Designing a minibinder for ribosomal protein bS20

The site on small ribosomal subunit protein bS20, from the Patescibacteria group, posed a mixed chemical problem: a binder had to cover helices rich in alanine, leucine and isoleucine while accommodating the charged side chains around them. All structures and binding effects described here were computed, and none were measured.

Target sequence: MPIIKSAKKALRSSKRKRIQNDLRRDAMREAIRNTKKATGNEAKAALSLAYQAIDKAAKRGIIKKNAAARKKSRLAVTIRQLTESAKK

Starting 68-residue minibinder: QSIAEEIVQDSKDTVKEVAENGSKEEAKELAKSFINLFKVLAKENEKLKKEFATFDFEKIFEEILSKK

This is the structural model for those sequences.
């Protein structure tokens, strides 16, 4: 389709945001998966509830979406580190 | 330089941010979720139990939420 210069610029900006969001989602998903492998079933459920509370705050605009993703990722990584140090 | 101190500090920062930008009711619910998580982790892992033993989670989050 023909693109006016402003519409082309808007399309490119939207594509970059989508790529950034996909990368954040993939990184968060991987951190959660790895942490769930390192924790028991009760801990998995409790972690999911904490994530839901963080996501809820982000949906309401109380915290920014990229801050929410970072908070969830740090939580997962830190828990994994604690459980992995227990291995050795 | 404890990893347990890092996770507790991150949780405090998040609850404080929600209390400041949202409501204390929402911040209280979030704090309950963190307390539950840390207590369950301590139940499941003896090393985490030891790491968390120096923290009174109810007191820590109550201090953040103590203003009306």
């Amino acid at each position: 389709m023909p693109i006016i210069k402003s519409a082309k610029k808007a399309l490119r900006s939207s594509k970059r945001k989508r790529i950034q969001n996909d990368l954040r989602r993939d990184a968060m998903r991987e951190a959660i998966r790895n942490t769930k492998k390192a924790t028991g079933n009760e801990a998995k459920a409790a972690l999911s509830l904490a994530y839901q509370a963080i996501d809820k705050a982000a949906k309401r605009g109380i915290i920014k979406k990229n801050a929410a993703a970072r908070k969830k990722s740090r939580l997962a990584v830190t828990i994994r580190q604690l459980t992995e140090s227990a291995k050795k | 330089q404890s990893i347990a101190e890092e996770i507790v500090q991150d949780s405090k920062d998040t609850v404080k941010e929600v209390a400041e930008n949202g409501s204390k009711e929402e911040a209280k619910e979030l704090a309950k979720s963190f307390i539950n998580l840390f207590k369950v982790l301590a139940k499941e892992n003896e090393k985490l139990k030891k790491e968390f033993a120096t923290f009174d989670f109810e007191k820590i989050f109550e201090e953040i939420l103590s203003k009306k």

Each mutant was made from, and compared with, the best design so far, called the baseline.

1. I3M/N21Y was predicted to be tolerated, leaving the baseline unchanged. In binder helix 1, methionine kept the contact with target L82 and also reached Q81. Tyrosine gave up the asparagine's hydrogen bond to the backbone of target I62 and only grazed that residue, so a gain and a loss may have cancelled.

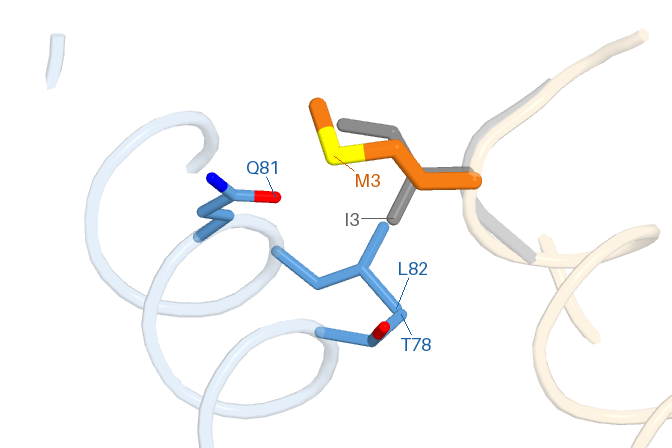
I3M near target T78, Q81 and L82, with the old side chain gray, the new one orange and target residues blue. Here and below, any dashes link polar atoms that lie close in one sampled model; only those that persist from model to model count as bonds in the text.

2. E17D/L30R was predicted to be severely damaging. Binder E17 had formed a salt bridge with target K71, and L30 in helix 2 had rested against target A53. The mutant could not be placed reliably. Shortening the acid or pushing a large cation against a nonpolar patch could each have been responsible.

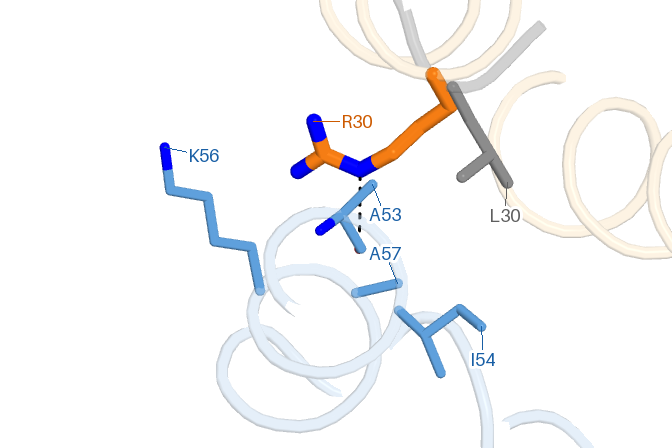
L30R beside target A53, I54, K56 and A57.

3. I3V/E6Q/L48Y had a neutral predicted effect and was not kept. Valine touched target T78 as well as L82, while position 6 stayed peripheral. In helix 3, tyrosine retained the contact with target L82 and added hydrogen bonds to T83 and the I79 backbone, but binder T14 lost its bond to target K71.

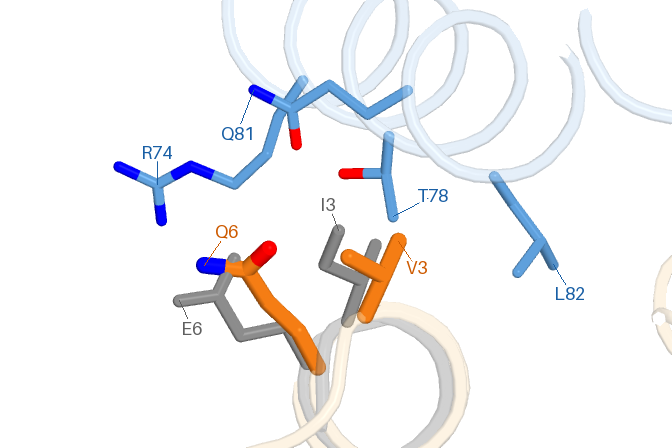
I3V/E6Q with target R74, T78, Q81 and L82.

4. E26K/E44D was expected to reduce affinity sharply, and no dependable pose emerged. Binder E26 had paired with target R60, so lysine probably turned attraction into repulsion. At the other end of helix 2, aspartate may have been too short to preserve the hydrogen bonds from E44 to the backbone of target G40 and A43.

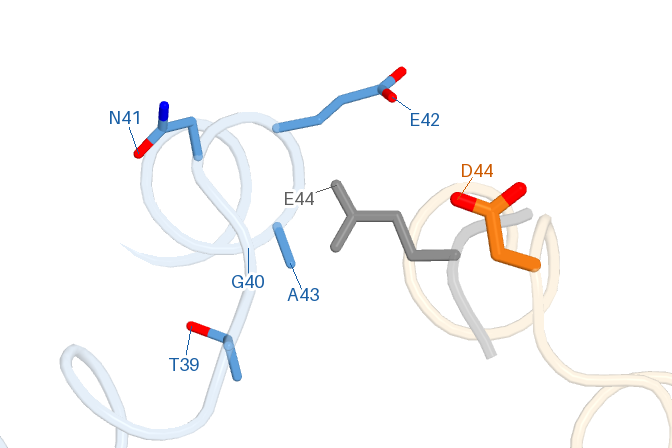
E44D alongside target T39 through A43.

5. For S33M/E44L, the predicted effect was strongly negative. Methionine lay against target L49 and A53 instead of A50. Leucine, whose side chain cannot hydrogen-bond, traded the glutamate's backbone bonds for a contact with target T39. Binder I7 also parted from target L75 and I79, suggesting that the whole binder had shifted.

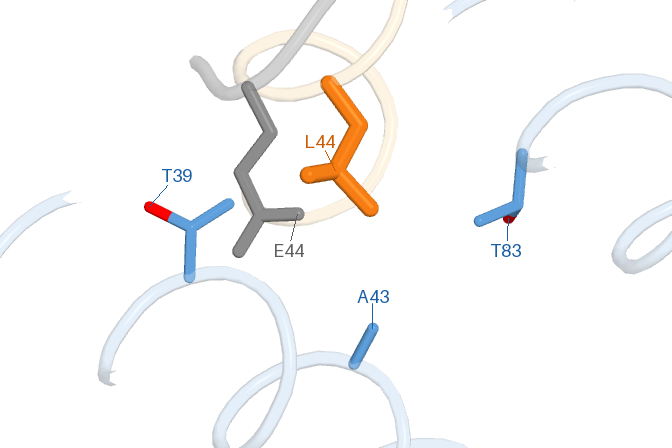
E44L near target T39, A43 and T83, with the old binder superimposed on the new pose.

6. D10I/E44M was predicted to be damaging. In helix 1, isoleucine leaned on target R74 and L75 but sacrificed the salt bridge to R74. Methionine, like leucine before it, met target T39 and lost the backbone hydrogen bonds. Nonpolar contact apparently compensated poorly for these polar links.

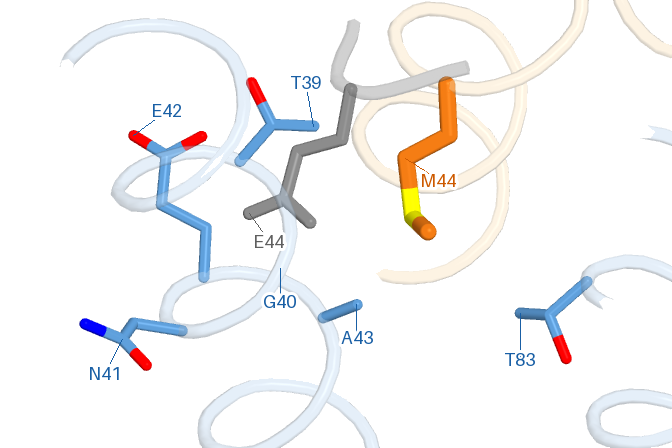
E44M with target T39 through A43 and T83.

7. E6R/I7L was expected to enhance affinity and became the baseline. Binder E6 had only brushed target R74, whereas the longer arginine hydrogen-bonded to target Q81. Leucine stayed against target T78 and I79 and exchanged L75 for L82. The new bond, the differently branched side chain or both could have helped.

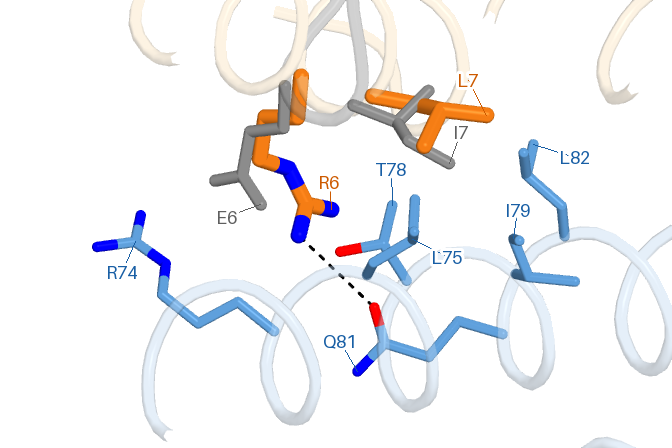
E6R/I7L among target R74, L75, T78, I79, Q81 and L82.

8. R6Y/E26D was predicted to be tolerated but was not adopted. Tyrosine lay against target R74 in place of the bond to Q81, and the shorter acid still paired with target R60. The arginine's hydrogen bond therefore seemed replaceable.

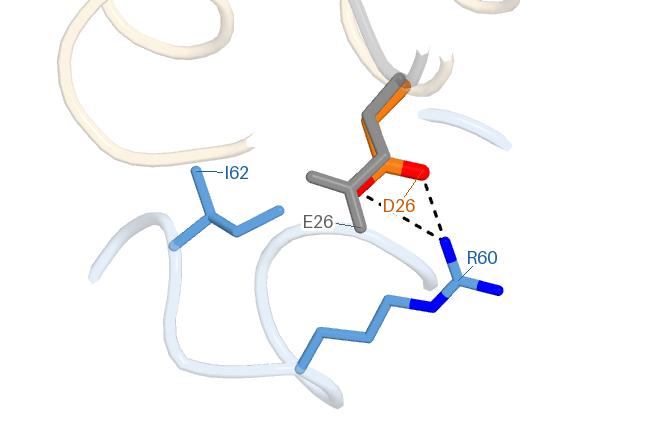
E26D next to target R60 and I62.

9. L30V/N45S/K68Q was predicted to be advantageous, and all three replacements were carried forward. Valine covered target A53 as leucine had, with less bulk. In the binder's loops, position 45 still only skimmed target A86 and position 68 had no lasting contact. These contacts did not explain the gain.

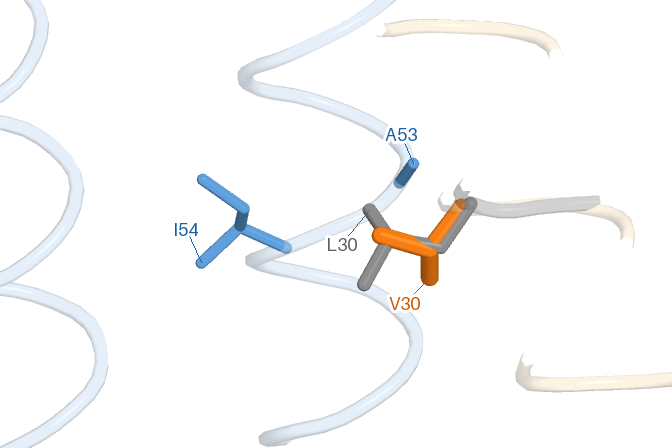
L30V facing target A53 and I54.

10. R6Y/L41V left predicted affinity about level, so the baseline stood. Tyrosine lost the bond to target Q81 but also removed a positive charge near target R74, possibly an even trade. In helix 2, the smaller valine still reached target I79.

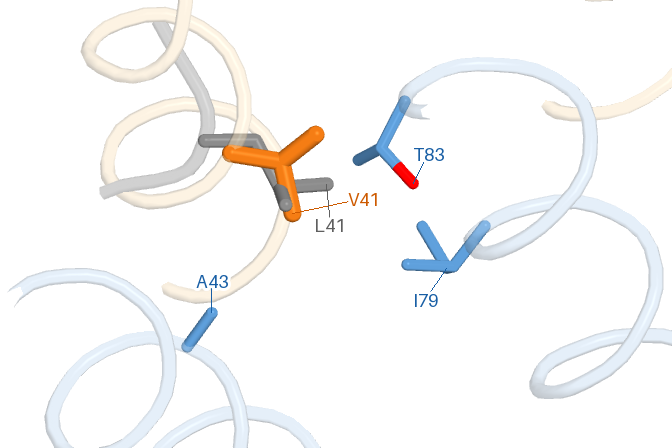
L41V with target A43, I79 and T83.

11. The predicted effect of I3H/S33V was neutral, and neither replacement was kept. Histidine preserved the packing against target Q81 and L82 and added a hydrogen bond to Q81, while valine touched target L49 as well as A50. A salt bridge between binder E29 and target K56 disappeared, perhaps offsetting those additions.

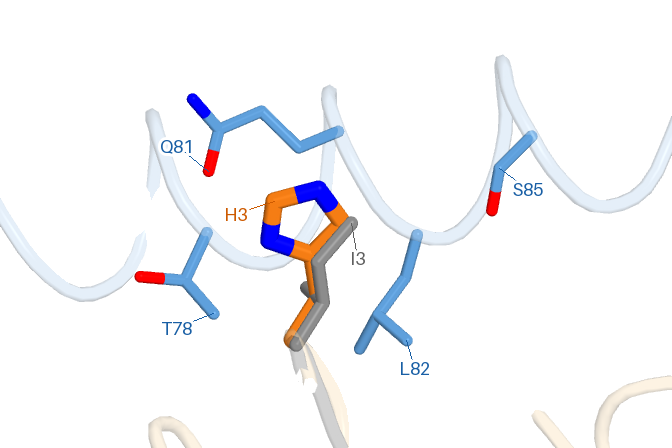
I3H near target T78, Q81, L82 and S85.

12. L37M/K47R was predicted to be tolerated, without displacing the baseline. In the middle of helix 2, L37 had touched target A46, L47 and I79, and methionine kept only A46. New contacts from binder V40 and L41 may have compensated. In helix 3, arginine reproduced the lysine's contacts with target S85 and A86.

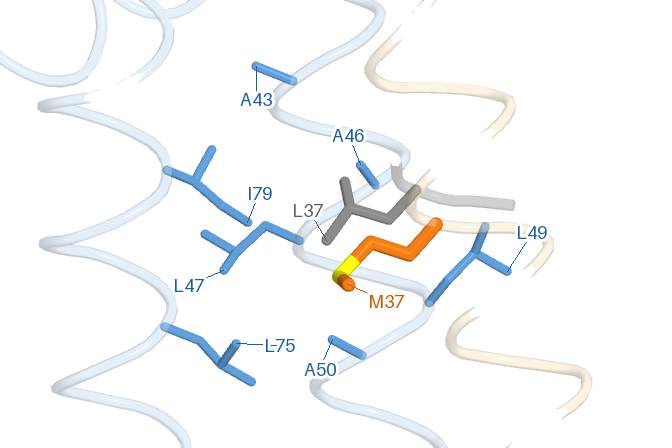
L37M amid target A46, L47, A50, L75 and I79.

13. L7H/L37Q was expected to reduce affinity greatly. Binder L7 had covered target T78 and I79, adjoining the patch under binder L37. The mutant's pose was too uncertain to interpret, but burying polar groups on this largely hydrophobic surface was a likely cost.

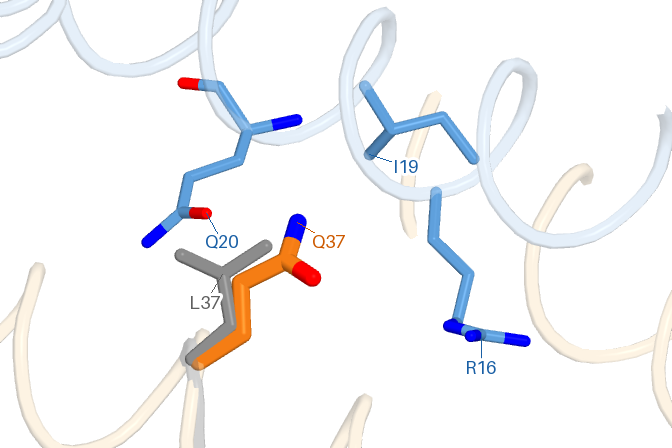
L37Q with target R16, I19 and Q20, the old binder overlaid on the new pose.

14. E26A/V30P/K43M had little predicted effect and was set aside. Salt bridges to target R60 and E42 were lost, while proline, usually awkward in a helix, still touched target A53. Methionine met target A31 and binder K32 paired with target D26, so a shifted pose may have made up the difference.

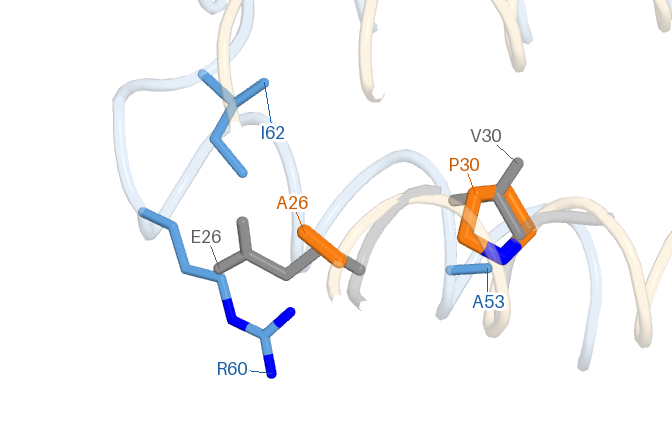
E26A/V30P near target A53, R60 and I62, with the old binder aligned to the new pose.

15. V18W/S33V was predicted to be highly damaging. Tryptophan in helix 1 spread from target I62 onto K56 and A57, while binder R6 and T14 lost contacts with target Q81 and K71, respectively. S33V made the same contacts as in mutant 11, where it was tolerated, so the bulky ring was the likelier cause.

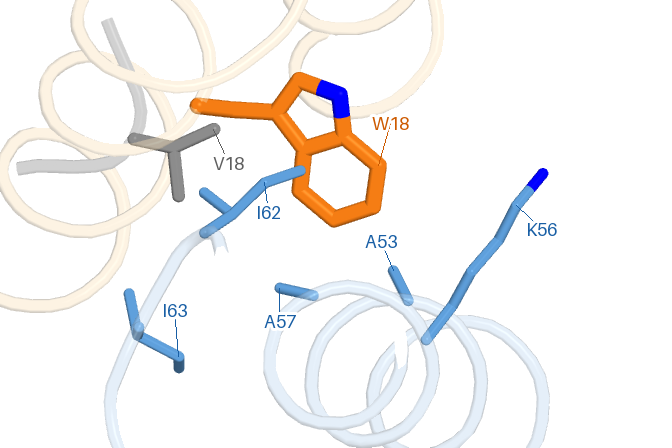
V18W beside target A53, K56, A57, I62 and I63.

16. N21V/K47Q was expected to leave affinity much the same and was not retained. The new side chains still rested on target I62 and A86, respectively, but the hydrogen bonds to the backbone of target I62 and S85 vanished. Those bonds appeared dispensable.

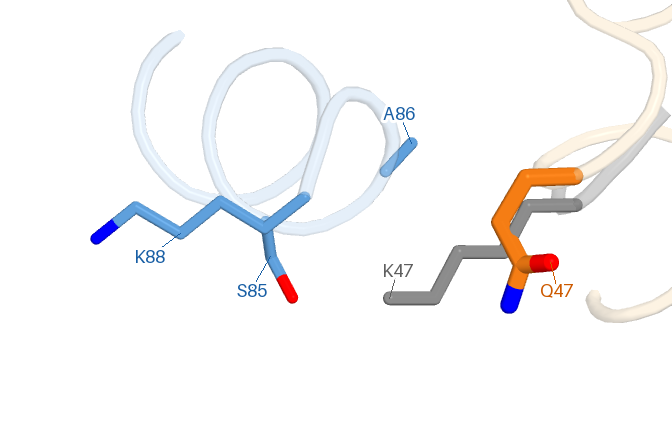
K47Q with target S85, A86 and K88.

17. E29W/F34W had a negative predicted effect. In helix 2, W29 lay against target A53 and K56 without the former salt bridge, and the ring at position 34 moved from target A50 and I54 to L75. Binder L37 and L41 both lost target I79, as though the larger rings had displaced the helix.

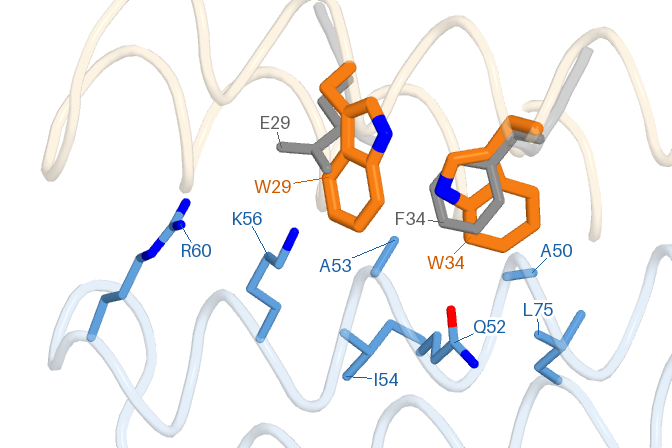
E29W/F34W among target A50, A53, I54, K56 and L75.

18. A4V/L48I was predicted to be advantageous and became the baseline. In helix 3, isoleucine added target T83 to the existing contacts with L82 and A86, while position 4 remained at the fringe of target L82. Binder L37 exchanged target I79 for L75. A closer fit at position 48 was plausible, although neither replacement was tested alone.

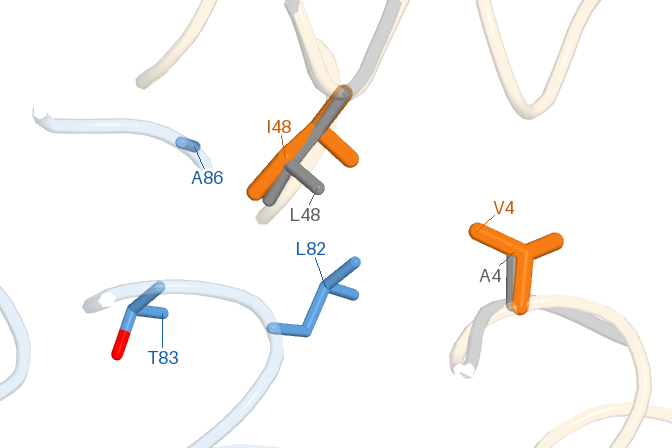
A4V/L48I near target L82, T83 and A86.

The best design overall was mutant 18, carrying A4V/E6R/I7L/L30V/N45S/L48I/K68Q, with a confidently modelled interface and a large predicted advantage over the start.

Final sequence: QSIVERLVQDSKDTVKEVAENGSKEEAKEVAKSFINLFKVLAKESEKIKKEFATFDFEKIFEEILSKQ

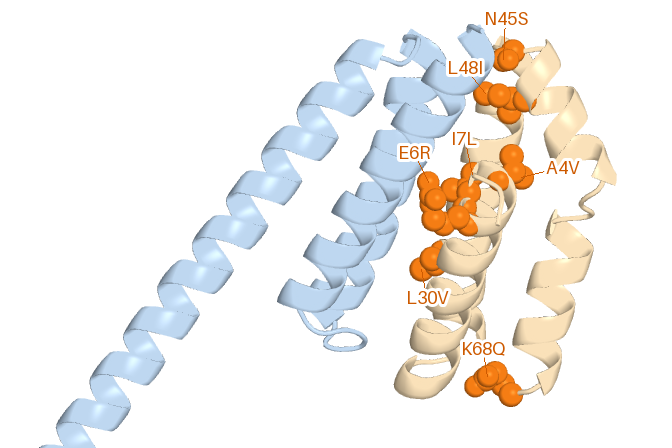
The final complex, with the target pale blue, the binder pale orange and side chains that differ from the start as orange spheres.

For this target, the predictions favored a hydrophobic center built mostly from medium-sized side chains. Binder L7, L37, L41 and I48 lined the target helix from L75 to A86, while V18, V30 and F34 covered target I62, A53 and the A50/I54 patch, respectively. Around that center, the favored design had acids at binder positions 10, 17, 26 and 29 facing target R74, K71, R60 and K56, and a glutamate at 44 reaching the target backbone. Every mutant that replaced E44 fared worse, though always alongside another replacement.

Binder positions 3, 6, 21 and 47 accepted varied side chains, and extra hydrogen bonds did not reliably improve predicted affinity. With the caution that replacements came in groups, the predictions argued against polar residues at 7 and 37, positive charge at 26 or 30, a nonpolar residue at 10, a shorter acid at 17, and tryptophan at 18 or at 29 and 34 together.